# Mutations in a nanobody designed against the HigB-2 toxin

The target was HigB-2, the toxin of a bacterial toxin–antitoxin pair. The binding site spanned an N-terminal helix, neighbouring strands and loops, and a C-terminal helix.

Target sequence: MVIVETSVFTRLVCQLMEDEQYRKLQLVLIDNPKAGAVIPGSGGLRKVRWNLAGQGKRGGLRVIYYWTGALNEIYMLYVYSKNVRSDLSREQLRQLKQVVMKWEQ

Starting nanobody: QVQLQESGGGLVQAGGSLRLSCAASGSISSLYAMGWYRQAPGKQRELVAVIWGDSPQYADSVKGRFTISRDNAKNTVYLQMDSLRPEDTAVYYCNAESLGISGDDYWGQGTQVTVSS

Predicted starting complex, target first:
Amino acid sequence: MVIVETSVFTRLVCQLMEDEQYRKLQLVLIDNPKAGAVIPGSGGLRKVRWNLAGQGKRGGLRVIYYWTGALNEIYMLYVYSKNVRSDLSREQLRQLKQVVMKWEQ
Amino acid sequence: QVQLQESGGGLVQAGGSLRLSCAASGSISSLYAMGWYRQAPGKQRELVAVIWGDSPQYADSVKGRFTISRDNAKNTVYLQMDSLRPEDTAVYYCNAESLGISGDDYWGQGTQVTVSS
């Protein structure tokens, strides 16, 4: 299993969680790449909730990723606090769909 | 492939405001996130704000003072900088991110922001 990060994901994840917490997230996704639900209309993008241990009222994070299936790669695309947004907008889904379709070529 | 053109930097008094603009052109259909980073002399470049669609995220140091927005019709991202402080002095760079294409991300040339005390 190969994990590939976008540059913006790397910078955001460094701000939102400690390295140990991110390593745990990586291991969970390596063990079960279907852990996040497929986002309807996205062409296979997934969203997973990730709750930071001992954080109390901070709430959880949302991680957007794409699992390539047979190629056994996970693309870590974006991460955000649930206080920012609960769901992706139609425009975000359209953008991701077009990018994912280019990947499948 | 993608060209980013920044504008709006300058000298401003502490407590004042500036608005930065960054226009994207070229092969922009693959872009999903745009944002602003800054680099003070002798420091590493750091994230200021990023926006994907209409969902902004901010560095803690600027939260509540800076606002990122995006005009998709013009392919332009803006950074409204209010309540500026001397520690906000830096070169500000626009960044655009594409997914899974051989290019990683794209950077503008930078615009200087100087906040006098």

Each chain was numbered sequentially, without an antibody scheme. Initially, the binder's CDR2 lay against target Tyr78, Arg85 and Gln92, its CDR3 reached target Ser7, Val8 and Val99, and its framework met target Arg11 and Gln15. All structures were computed, and each effect came from comparing modelled interfaces rather than from measurement. Each mutant was compared with the parent sequence, the best design at that point.

1. Leu99Ile changed a CDR3 residue that touched target Leu77 and Val99. Predicted binding was essentially unchanged, and the parent sequence stayed. Isoleucine kept only the Val99 contact, suggesting that the one with Leu77 was dispensable.

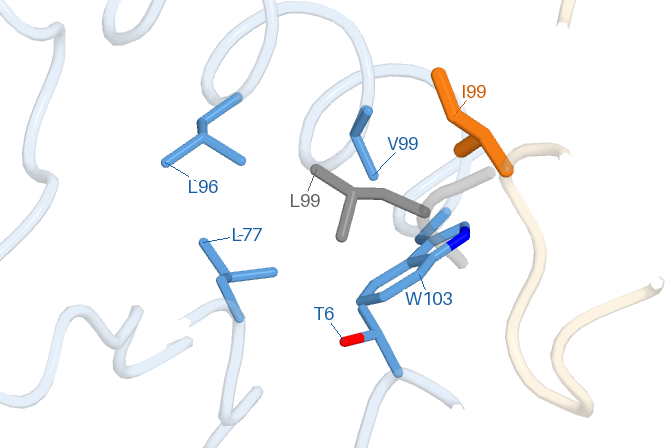
Leu99Ile near target Leu77 and Val99, with the old side chain gray, the new one orange and target residues blue. These views use one predicted model apiece and draw its polar contacts as dashes; the discussion ignores those that don't recur across predictions.

2. Gln57Tyr replaced a CDR2 glutamine that lay against target Leu12 and Tyr80 and hydrogen-bonded to Tyr78 and the Val79 backbone. The mutation was predicted to be neutral and was not kept. Tyrosine met target Val84 in a shifted pose, where a new backbone bond to Ser7 may have offset lost bonds to Arg85.

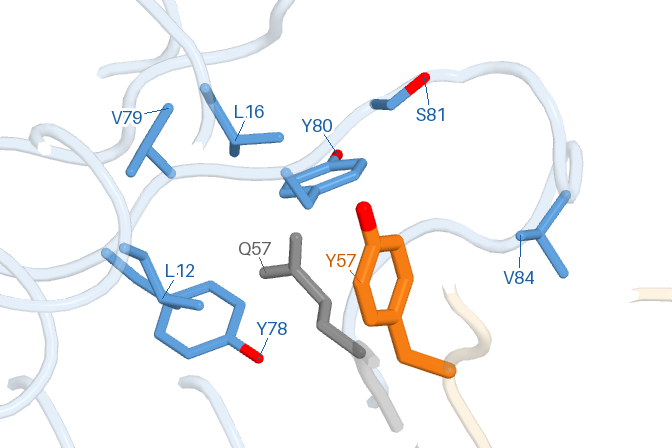
Gln57Tyr near target Leu12, Tyr78, Tyr80 and Val84.

3. Leu99Trp enlarged the side chain touching target Leu77 and Val99. It was predicted to impair binding and was dropped. The mutant could not be placed reliably. Since isoleucine was tolerated, the indole was perhaps too bulky.

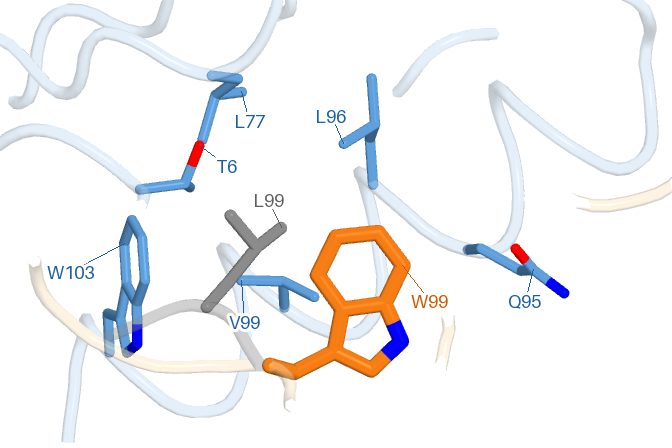
Leu99Trp among target Leu77, Leu96, Val99 and Trp103.

4. Ala59Asn altered a CDR2 residue that grazed target Gln15. Predicted binding held steady, so alanine stayed. Asparagine also only brushed Gln15, consistent with a peripheral position.

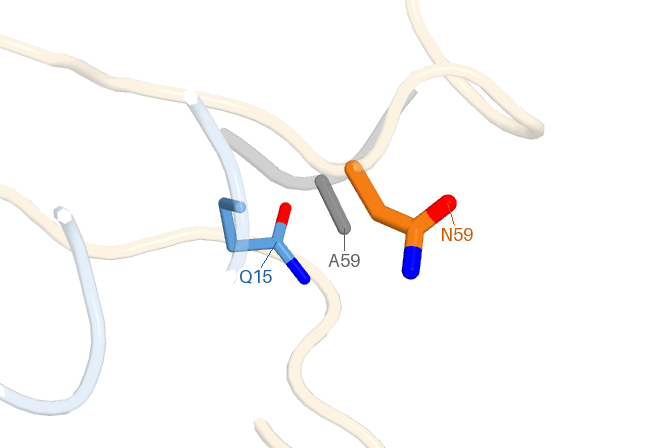
Ala59Asn beside target Gln15.

5. Asp54Ala removed the CDR2 carboxylate that formed a salt bridge with target Arg85. Impaired binding was predicted, and aspartate was retained. No dependable pose emerged. Losing the charge pair was a plausible cause, although mutant 2 had lost that bridge without penalty.

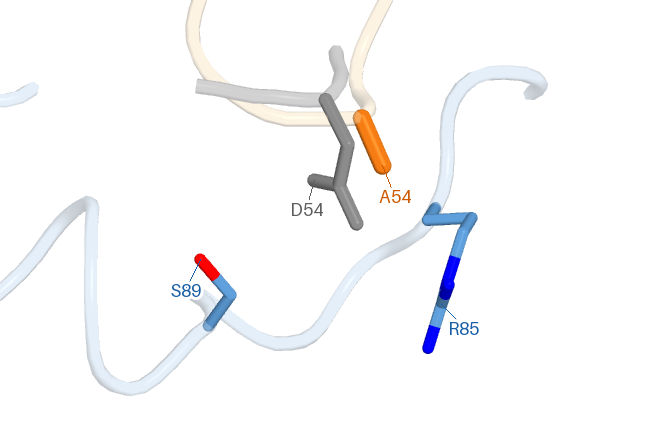
Asp54Ala near target Arg85 and Ser89.

6. Ser55Glu replaced a CDR2 serine hydrogen-bonded to target Arg85 and Gln92. It made little difference to predicted binding and was set aside. Glutamate only skimmed those residues. The pose shifted, breaking binder Asp54's salt bridge but adding a possibly compensating backbone bond between binder Gly100 and target Ser7.

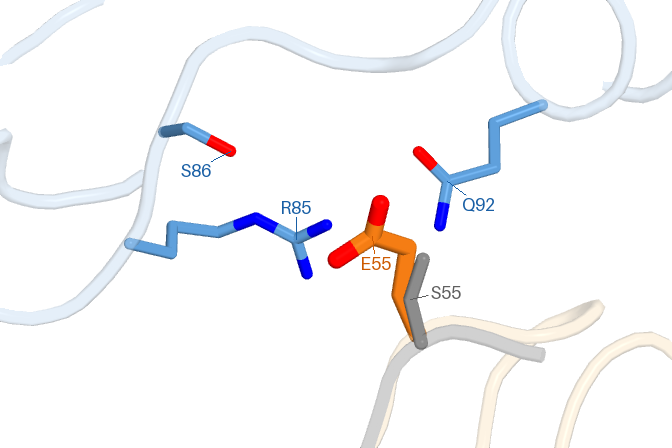
Ser55Glu near target Arg85, Ser86 and Gln92, with the old binder laid onto the new pose.

7. Glu97Leu changed a CDR3 glutamate that lay against target Thr6, Ser7 and Val8, hydrogen-bonding to the backbone of the latter two. It was predicted to improve binding greatly, and this mutant became the parent sequence. Leucine packed against target Val8 and Arg11. Binder Leu99 traded target Val99 for Val8, binder Leu31 reached target Gln95, and binder Gly100 bonded to the target's Ser7 backbone. Burying a carboxylate beside nonpolar Val8 had probably cost more than its hydrogen bonds repaid.

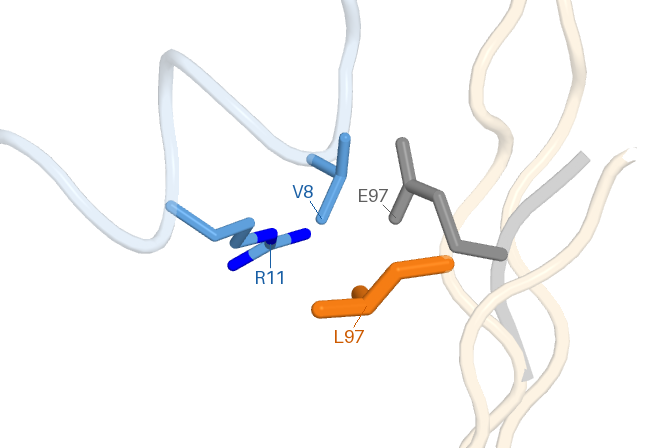
Glu97Leu near target Val8 and Arg11, with the old binder laid onto the new pose.

8. Trp52Val shrank a CDR2 residue that packed against target Tyr78, Leu88, Gln92 and Leu96 and hydrogen-bonded with Gln92 and Gln95. The prediction was severely impaired binding, so tryptophan stayed. The complex could not be modelled confidently, and valine was presumably too small to span this surface.

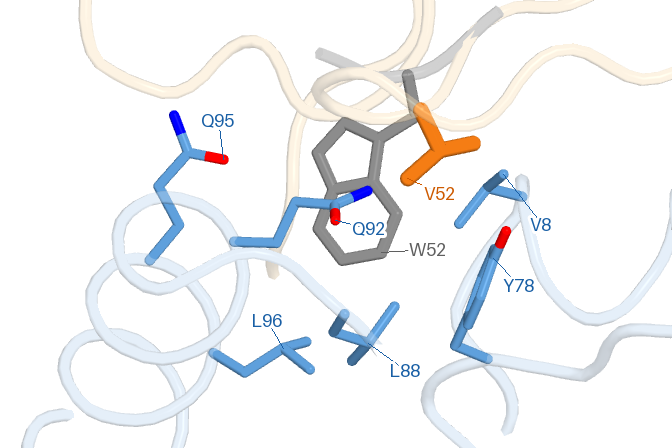
Trp52Val among target Tyr78, Leu88, Gln92 and Leu96.

9. Ile101Val trimmed a CDR3 residue touching target Val4, Thr6, Tyr75, Val99 and Trp103. With predicted binding about level, the parent sequence stood. Valine kept the Val4 and Trp103 contacts, so the others apparently added little.

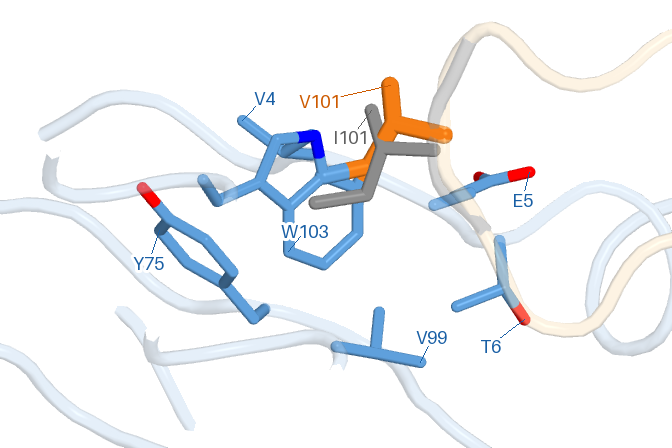
Ile101Val near target Val4, Tyr75, Val99 and Trp103.

10. Ile101Ala cut the same side chain further back from that largely hydrophobic patch. This too was predicted to be neutral and was not adopted. Alanine touched only target Trp103, while binder Ala33 gained contact with target Val8. Isoleucine's broad packing seemed to matter less than its extent suggested.

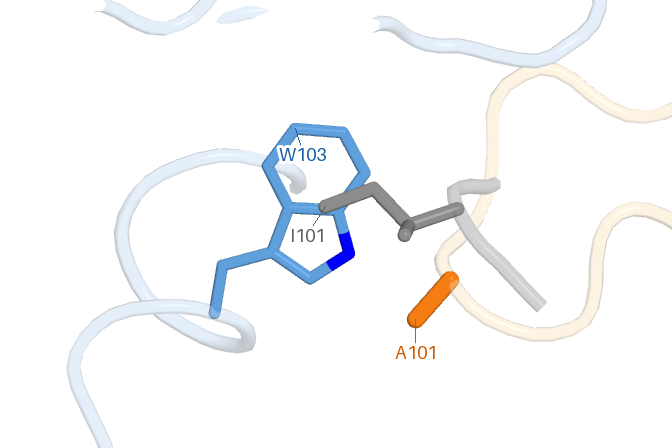
Ile101Ala beside target Trp103, with the old binder laid onto the new pose.

11. Trp52Phe put a smaller aromatic ring where the indole met target Tyr78, Leu88 and the C-terminal helix. It was predicted to impair binding and was discarded. Phenylalanine still touched target Tyr78, Gln92 and Leu96 but lost the Leu88 packing and Gln95 hydrogen bond, apparently replacing only part of the indole's contribution.

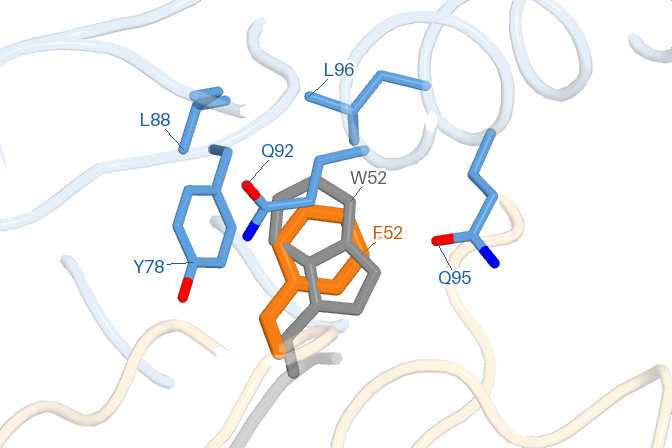
Trp52Phe among target Tyr78, Leu88, Gln95 and Leu96.

12. Ser98Ile changed a CDR3 residue whose backbone bonded to that of target Val8. Predicted binding was impaired, and serine remained. A backbone bond to target Ser7 replaced the one to Val8, and binder Leu99 gained packing on the target's C-terminal helix. The branched side chain may have disturbed the backbone pairing.

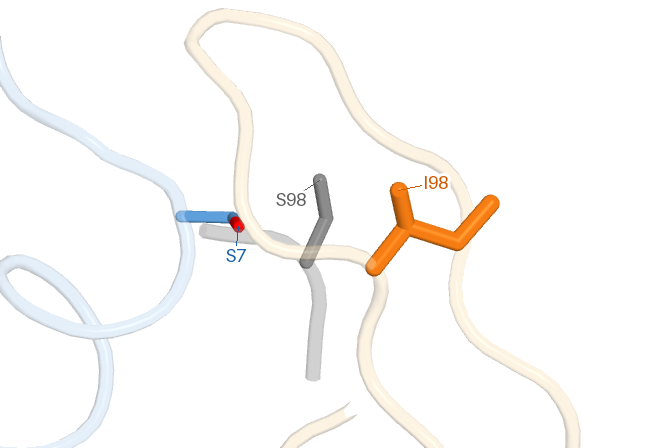
Ser98Ile beside target Ser7.

13. Trp52Ile substituted an aliphatic side chain for the indole lying against target Tyr78, Leu88 and Leu96. A large predicted impairment of binding ruled it out. No reliable pose was found, but hydrophobicity alone appeared insufficient here.

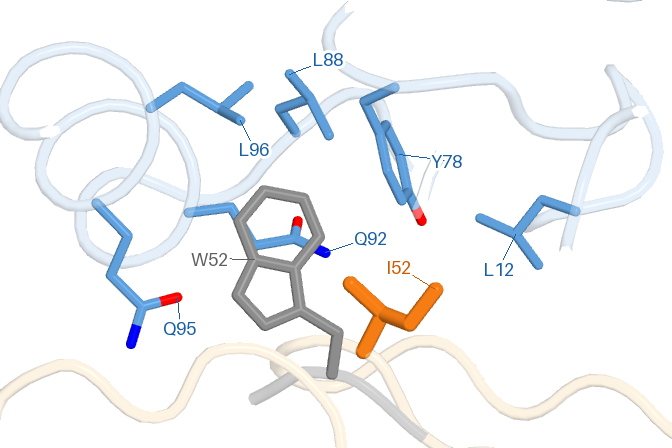
Trp52Ile among target Leu12, Tyr78, Leu88 and Leu96.

14. Gly100Tyr added a ring to the CDR3 residue that paired with the backbone of target Ser7. No appreciable change in binding was predicted, and glycine was kept. Tyrosine lost that bond and rested on target Val99 and Lys102, possibly an even exchange.

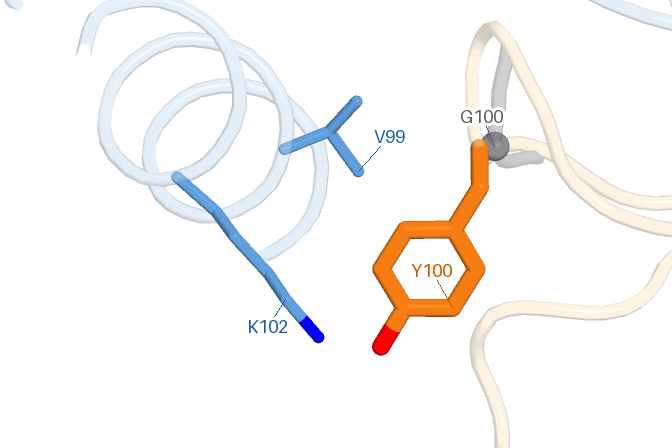
Gly100Tyr near target Val99 and Lys102.

15. Ser55Leu removed the hydroxyl from the residue bonded to target Arg85 and Gln92. The mutation was predicted to improve binding and joined Glu97Leu in the parent sequence. Leucine packed against target Tyr80, Val84 and Arg85, although binder Gln57 lost its bond to target Tyr78. Covering this partly nonpolar patch probably gave a benefit that neither serine nor glutamate offered.

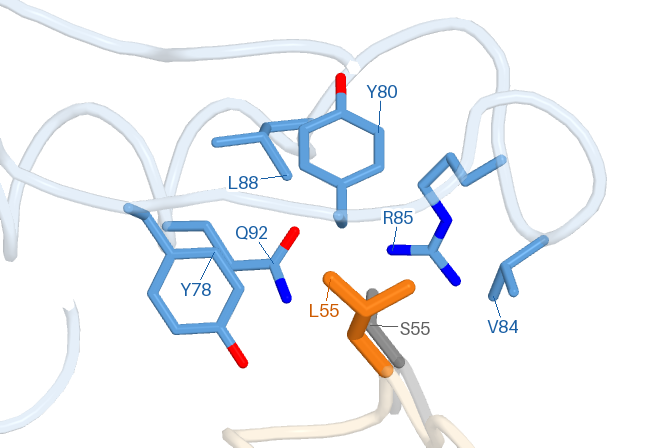
Ser55Leu among target Tyr80, Val84, Arg85 and Gln92.

16. Ala33Leu lengthened a CDR1 residue that scarcely reached target Val8. Improved binding was predicted, and the mutation was carried forward. Leucine contacted target Val8 and Leu12, likely filling space beside the N-terminal helix. Binder Leu55 also gained contact with target Tyr78, and binder Leu99 with target Gln95.

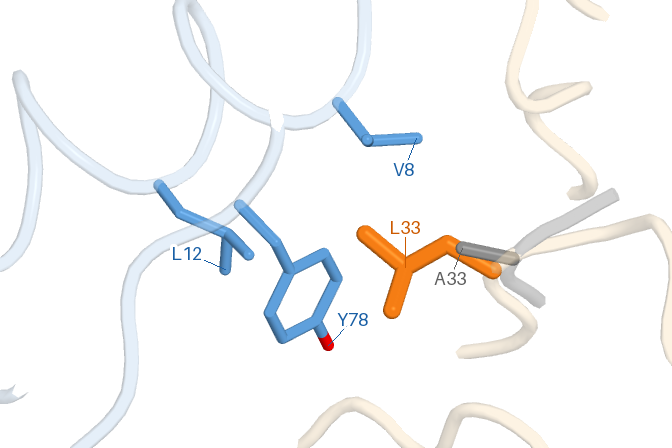
Ala33Leu near target Val8, Leu12 and Tyr78.

17. Trp52Lys placed a flexible, charged side chain where tryptophan touched target Tyr78, Leu88 and Leu96. It was predicted to impair binding heavily and was rejected. The mutant's placement was uncertain. Lysine presumably lacked the broad, flat face needed and brought a charge into nonpolar surroundings.

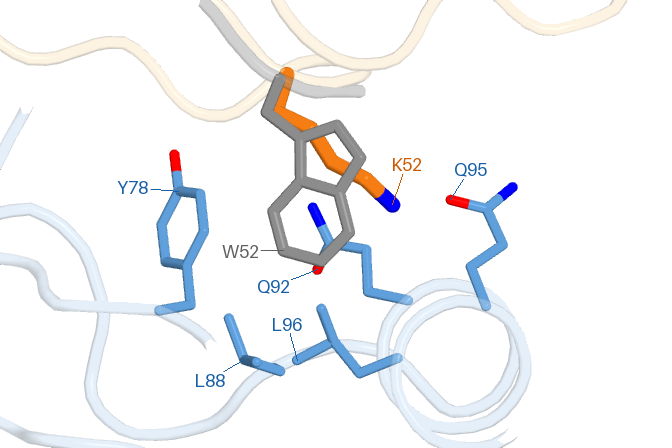
Trp52Lys near target Tyr78, Leu88 and Leu96, with the mutant laid onto the earlier design's pose.

18. Leu97His exchanged the leucine touching target Ser7, Val8 and Arg11 for a polar ring. Predicted binding was much the same, and leucine stayed. Histidine kept those contacts and hydrogen-bonded to Ser7 and Arg11, while binder Tyr37 lost its bond to target Arg11. This suggested that the gain in mutant 7 came more from removing glutamate than from leucine specifically.

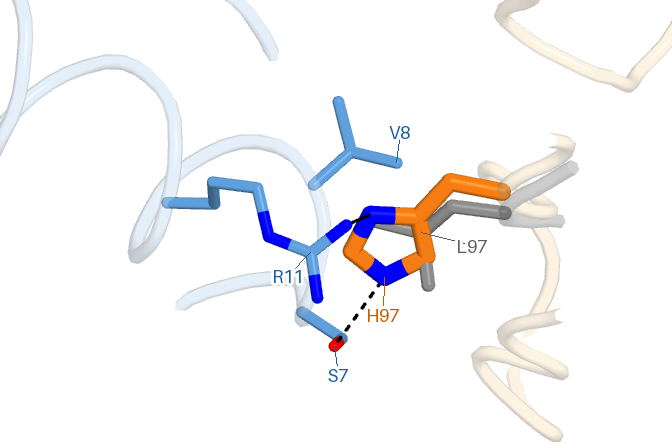
Leu97His near target Ser7, Val8 and Arg11.

The best design carried Ala33Leu, Ser55Leu and Glu97Leu. Its interface was modelled with confidence, and it was predicted to bind far better than the starting nanobody.

Final sequence: QVQLQESGGGLVQAGGSLRLSCAASGSISSLYLMGWYRQAPGKQRELVAVIWGDLPQYADSVKGRFTISRDNAKNTVYLQMDSLRPEDTAVYYCNALSLGISGDDYWGQGTQVTVSS

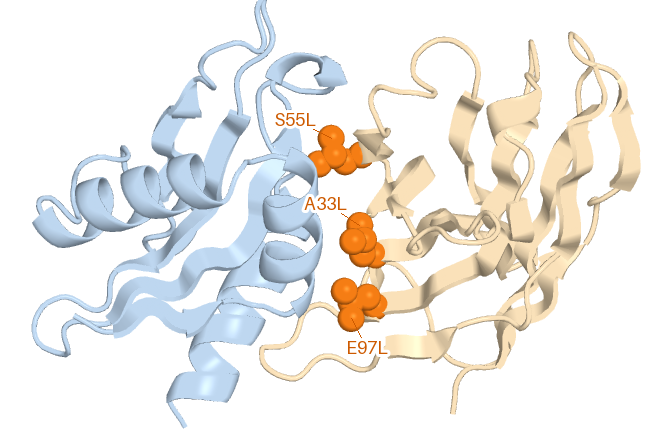
The final complex, with the target pale blue, the binder pale orange and the mutated side chains as orange spheres.

Against HigB-2, the predictions favored tryptophan at binder position 52, spanning target Tyr78, Leu88 and Leu96. They also favored an uncharged residue at 97, either leucine or histidine, against target Val8 and Arg11. Leucine was preferred at 33, facing target Val8 and Leu12, and at 55, facing target Tyr80 and Val84. Around this packing, they supported keeping binder Asp54 opposite target Arg85, and serine at 98. Binder positions 57, 59, 100 and 101 tolerated the substitutions tried without benefit.

The binder residues to avoid, by these predictions, were glutamate at 97, tryptophan at 99, isoleucine at 98, alanine at 54 and every tested replacement for Trp52, especially the nonaromatic ones.